We begin with a nanobody modelled against a DUF2924 domain-containing protein from Xanthomonadaceae. Its CDR3 loop lies along a target strand, pairing with it backbone to backbone, while CDR2 rests alongside.

The target: MRRLKPGTRLLRAWQGKTYTVTVADPGFVYEGKTYGSLSVIAREITGTPWSGPVFFGLKKVASAKAAT

The starting design: QVQLVESGGSLVQPGGSLRLSCAASGRTSSLSAMGWFRQAPGKEREFVAAISWSANITNYADSAKGRFTLSRDNTKNTVYLQMNSLKPDDTAVYYCAAQLGLTFILDEDFFDYWGQGTQVTVSS

Residues are numbered sequentially along each chain, with no antibody scheme. In CDR3, the binder's F104 and L106 make backbone hydrogen bonds with the target's L11 and R9. The binder's T103, I105 and F110 meet hydrophobic side chains, and D109 and D112 form salt bridges with the target's K5 and R2.

Every structure here, and every verdict on binding, comes from computation rather than measurement. Each design mutates the nanobody and is compared with the best so far, which we call the working design.

## Design 1: D107E

In CDR3, D107 only grazes the target's R3, K5 and T8. With D107E in place, the target is predicted to be engaged less well than by the starting design. Yet the longer glutamate forms a salt bridge with K5 and a hydrogen bond to T8, so the contacts don't explain the loss.

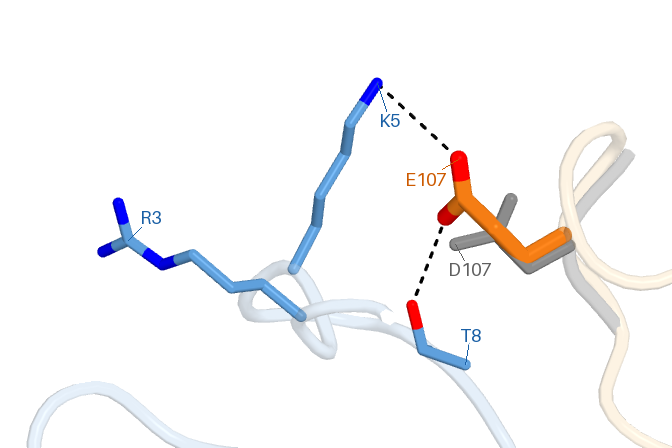
D107E near the target's R3, K5 and T8, with the old side chain gray, the new one orange and target residues blue. Only one of the repeated predictions is pictured each time, with dashes for its possible hydrogen bonds; only those that persist from model to model count as bonds in the text.

## Design 2: L106I+F110G

L106 pairs with the backbone of the target's R9, and F110 lies against the target's R2, L4 and L58. The predicted effect is strongly unfavorable, and the nanobody can't be placed reliably. Losing an aromatic ring from a hydrophobic patch is a plausible cause, but the mutations aren't separated here.

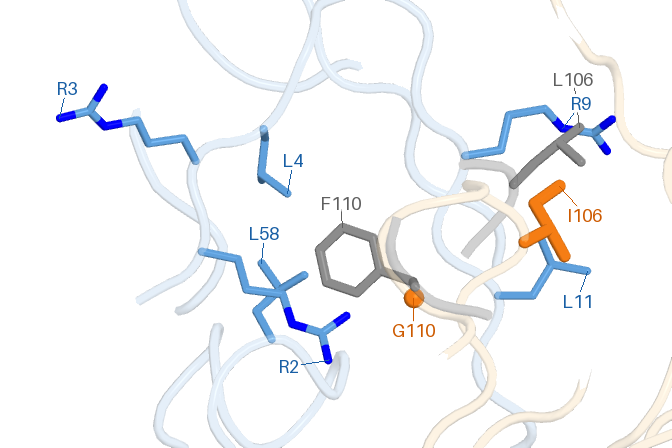
L106I+F110G with the target's R2, L4, R9, L11 and L58.

## Design 3: I105T

I105 nestles against the target's L10 and L58. The expected effect of I105T is that binding gets much weaker. No dependable pose emerges. Threonine keeps the branched shape but is smaller and polar, which suggests that these leucines need a hydrophobic partner.

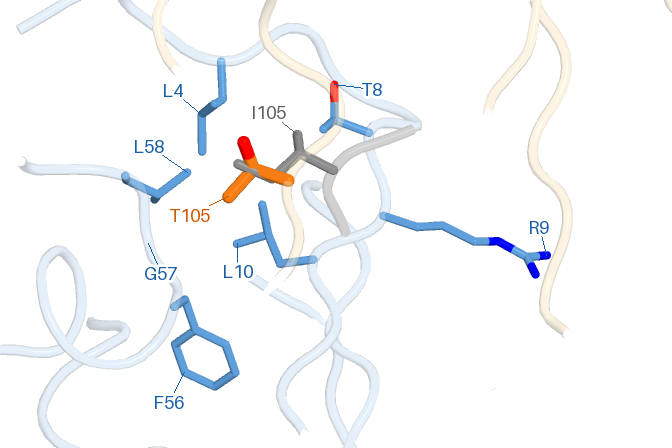
I105T among target residues including L4, L10, F56 and L58.

## Design 4: L106Q+D112T

Here we change L106, the backbone partner of the target's R9, and D112, the charge partner of its R2. With both in place, the modelled target is engaged less well than by the working design. The pose is uncertain. Either the polar glutamine or the missing negative charge could be responsible.

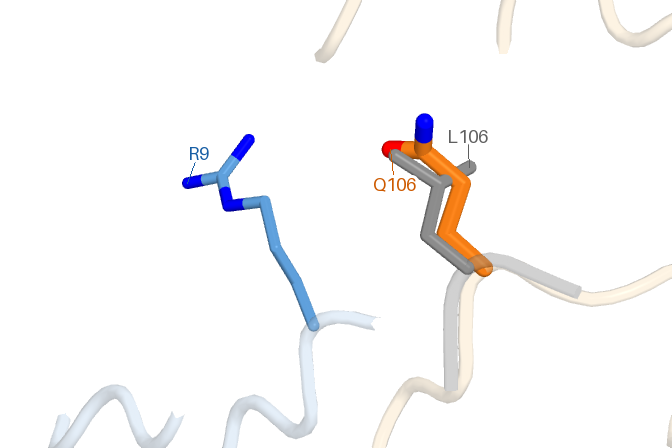
L106Q, one of the two mutations, beside the target's R9.

## Design 5: F104Y+I105H

F104 both pairs with and leans on the target's L11, while I105 contacts its L10 and L58. The prediction is strongly unfavorable, with no trustworthy placement. Both mutations bring polar groups to hydrophobic contacts. Histidine at 105 would echo the trouble with threonine, though tyrosine may contribute.

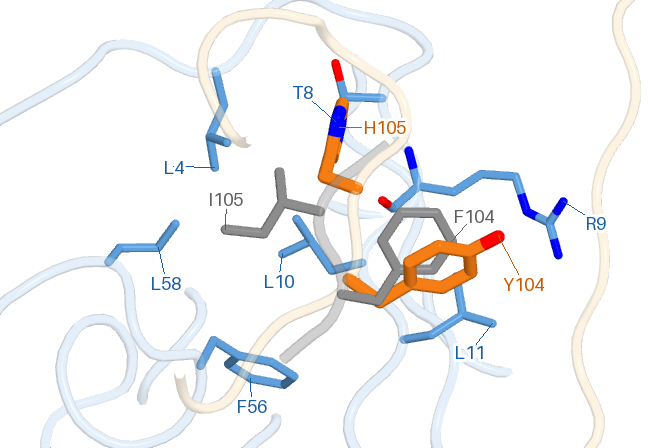
F104Y+I105H laid onto the earlier design's pose, near the target's L10, L11 and L58.

## Design 6: L102Y+I105F

L102 rests on the target's R12, and I105 on its L10 and L58. The predicted effect of these two aromatics is weaker binding. The pose is again unresolved. Phenylalanine keeps position 105 hydrophobic, so shape may matter there too, but we can't exclude the tyrosine.

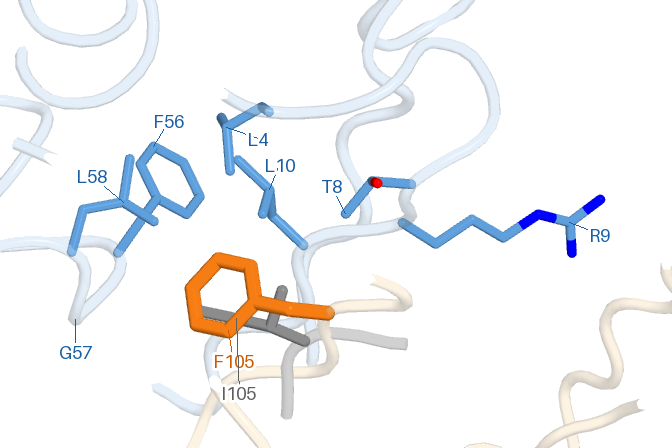
I105F, one of the two mutations, near the target's L10, F56 and L58.

## Design 7: L102R+F104Q

These CDR3 residues touch the target's R12 and L11, respectively. With L102R+F104Q in place, predicted engagement is far poorer than for the working design. Without a reliable pose we can only infer why: arginine may be repelled by R12, and glutamine offers L11 less nonpolar surface.

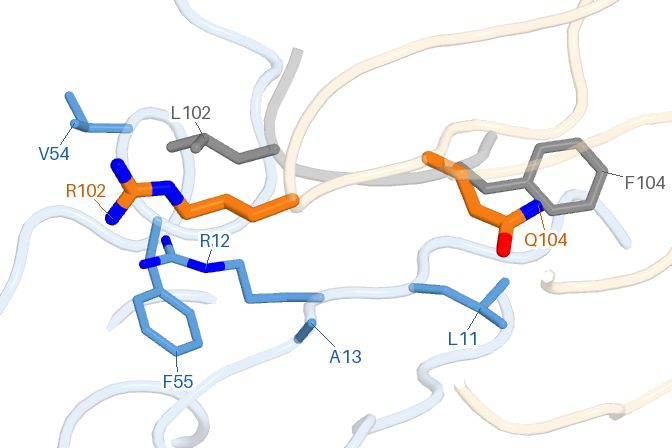
L102R+F104Q with the target's L11, R12, A13 and F55.

## Design 8: A55G

Over in CDR2, A55 sits against the target's T18. The computed result shows essentially no effect. Glycine hardly reaches T18, so the alanine's methyl group probably contributes little. We keep the alanine.

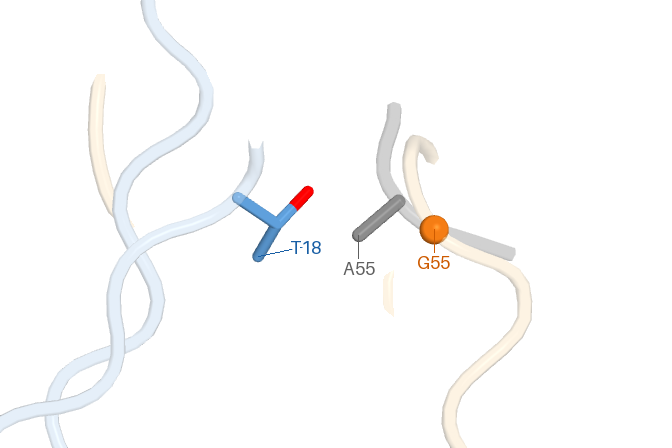
A55G beside the target's T18.

## Design 9: L102W+T103Q

L102 touches the target's R12. T103 fits among its L10, L11, R12 and F56, and hydrogen-bonds to the F56 backbone. The expected effect is that binding weakens. The model settles on no clear pose. Both replacements are larger, so crowding at either position is plausible.

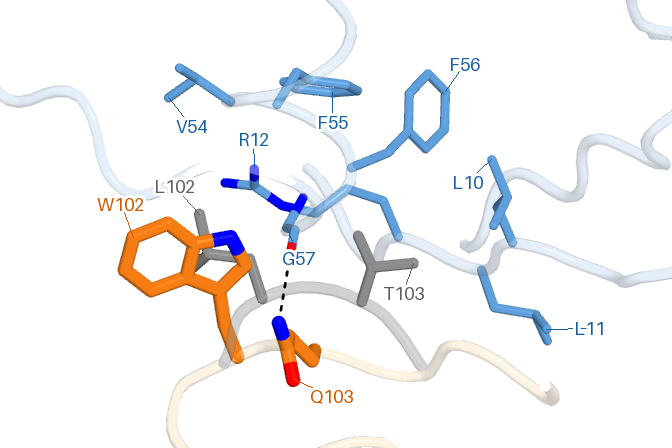
L102W+T103Q with target residues including L10, L11, R12 and F56.

## Design 10: I57L+D112A

I57, in CDR2, contacts the target's L11 and T18, and D112 bridges to its R2. With I57L+D112A in place, we expect poorer engagement than with the working design. The placement is doubtful. Alanine can't form the salt bridge, although the altered branching at 57 could also matter.

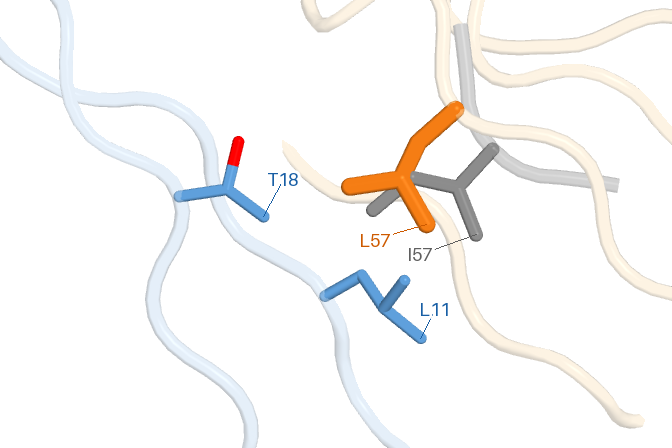
I57L, one of the two mutations, with the target's L11 and T18.

## Design 11: T103S

Now T103 changes alone, in its niche by the target's L10, L11, R12 and F56. The predicted effect is unfavorable, and the pose is uncertain. Serine retains the hydroxyl but lacks the methyl group, which suggests that threonine fills space here as well as making a hydrogen bond.

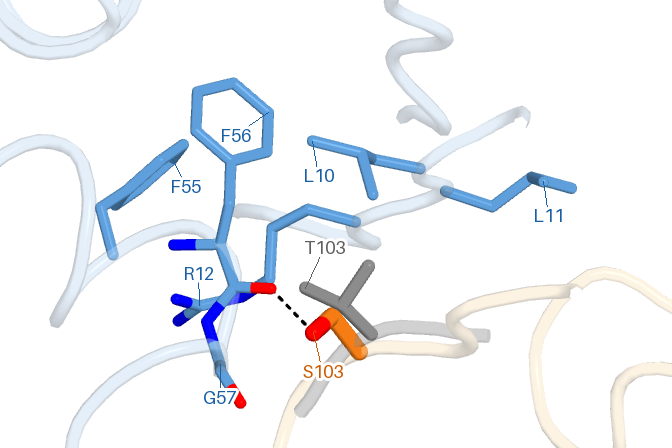
T103S among the target's L10, L11, R12 and F56.

## Design 12: D112K

This mutation reverses the charge facing the target's R2. Its predicted effect is weaker binding. There is no reliable pose to inspect, but lysine would replace attraction with repulsion. Together with the threonine and alanine designs, this points to a preference for an acid at 112.

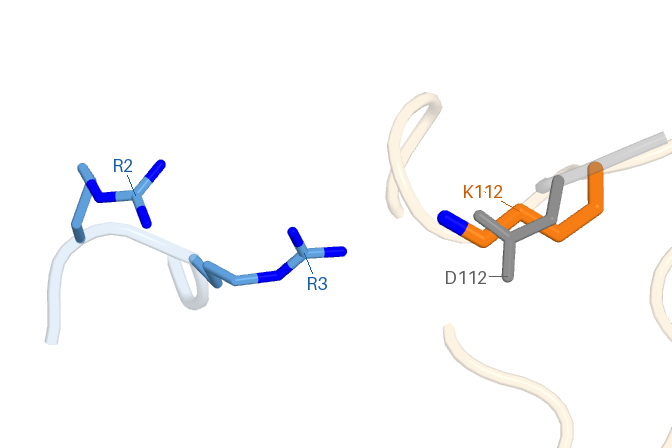
D112K near the target's R2 and R3.

## Design 13: L102I

We return to L102, on the target's R12. With L102I in place, the target is predicted to be engaged better than by the working design. Isoleucine keeps R12 and also reaches the target's F56 and G57. Branching closer to the backbone may suit this spot, with no added bulk or charge. L102I enters the working design.

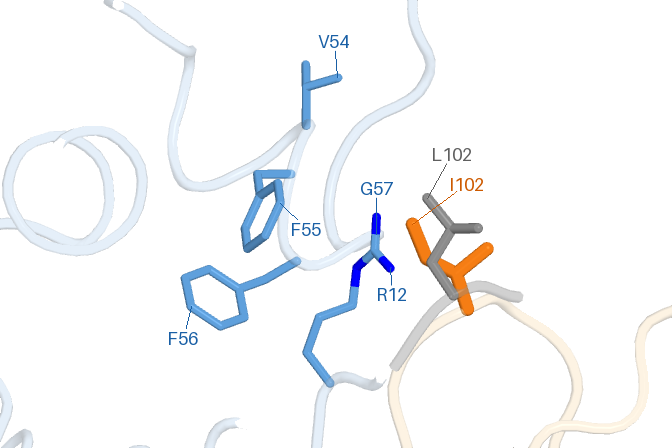
L102I with target residues including R12, F56 and G57.

## Design 14: F104L

F104 lies on the target's L11 and pairs with its backbone. The computed verdict on F104L is no appreciable effect. Leucine preserves both interactions, so the ring appears dispensable. The binder's L106 now touches L11, while I102 loses the target's F56. The working design keeps F104.

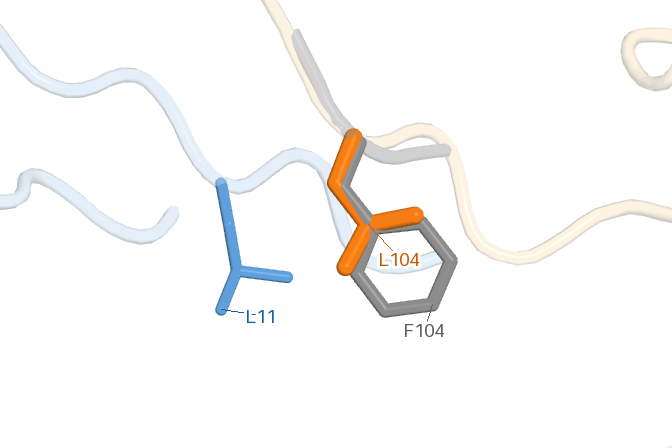
F104L beside the target's L11.

## Design 15: I57T+F104L

I57 contacts the target's L11 and T18, and F104 shares L11. The predicted effect of changing both is stronger binding. T57 and L104 still touch L11, and L106 joins them. The binder's A55 trades its packing against T18 for a backbone hydrogen bond, while I102 loses the target's F56 and G57.

Since F104L alone made little difference, I57T seems to supply the gain, by itself or in partnership. Perhaps the smaller threonine lets CDR2 settle against T18. Both mutations are carried forward.

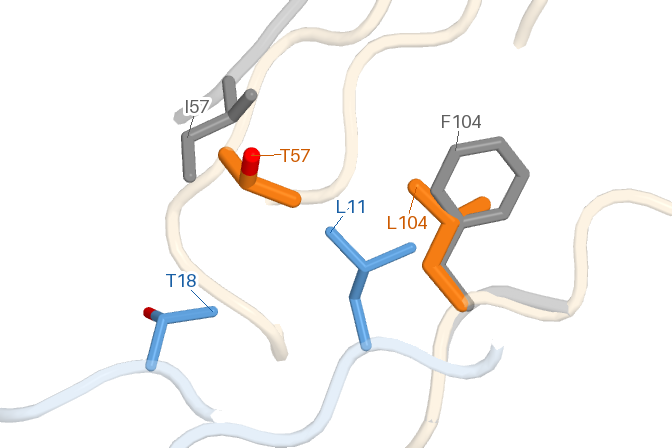
I57T+F104L with the target's L11 and T18.

## Design 16: L100V+L106I

L100, in CDR3, has no consistent target contact. L106 pairs with the target's R9 and now lies against R9 and L11. The predicted effect is favorable. I106 keeps the same contacts and V100 gains none, so contacts don't explain the improvement.

Both new residues are beta-branched and may steady an extended loop, but neither can take sole credit. Both join the working design. Seeing L106I tolerated here also makes F110G the likelier cause in design 2.

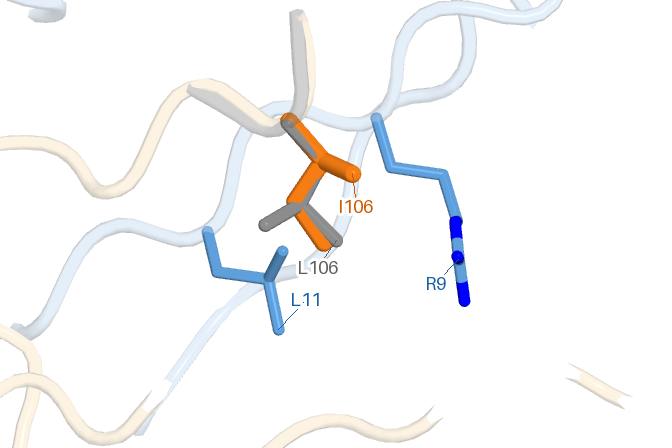
L106I, one of the two mutations, with the target's R9 and L11.

## Design 17: L104M+I106M

L104 and I106 pair with the target's L11 and R9, respectively, and both side chains touch L11. With two methionines in place, modelled engagement is far worse than for the working design.

The backbone bonds survive and M106 keeps its contacts, but M104 and the binder's T57 no longer rest on L11. New contacts from A55 to the target's T18 and from I102 to its G57 don't compensate. Flexible methionines may cover L11 less snugly, though we can't divide the blame.

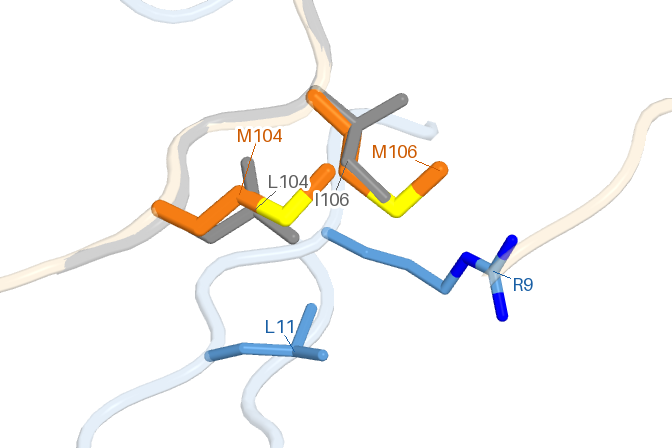
L104M+I106M with the target's R9 and L11.

## What this target wants

The overall best is design 16, which carries I57T+L100V+L102I+F104L+L106I and is predicted to bind far better than the starting design.

Its sequence: QVQLVESGGSLVQPGGSLRLSCAASGRTSSLSAMGWFRQAPGKEREFVAAISWSANTTNYADSAKGRFTLSRDNTKNTVYLQMNSLKPDDTAVYYCAAQVGITLIIDEDFFDYWGQGTQVTVSS

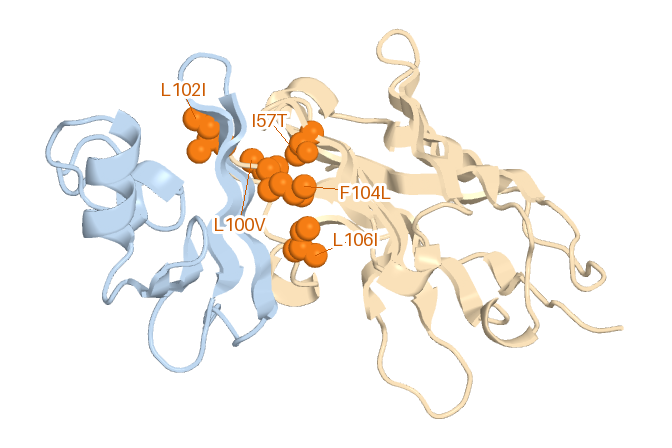
The whole final complex, with the target pale blue, the binder pale orange and the side chains that differ from the start as orange spheres.

The predictions favor a CDR3 that pairs with the target's strand, through binder positions 104 and 106, and presents closely fitting hydrophobic side chains. They favor isoleucine at 102 against the target's R12, threonine at 103 for its fit and its bond to the F56 backbone, and isoleucine at 105 against L10 and L58. Position 104 accepts leucine or phenylalanine on L11, and isoleucine at 106 does well together with valine at 100.

Around that core, they favor keeping F110 by the target's R2, R3 and L4, and aspartate at 112 for R2. In the final model, the binder's D107 and D109 both bridge to K5. In CDR2, T57 meets the target's L11 and T18, N59 hydrogen-bonds to R9, and the side chain at 55 seems to matter little.

The predictions argue against a polar residue at 105, serine at 103, glutamate at 107 and a positive charge at 112. With less certainty, because these came in pairs, they also discourage aromatic or basic residues at 102, glycine at 110, and glutamine or methionine at 104 and 106.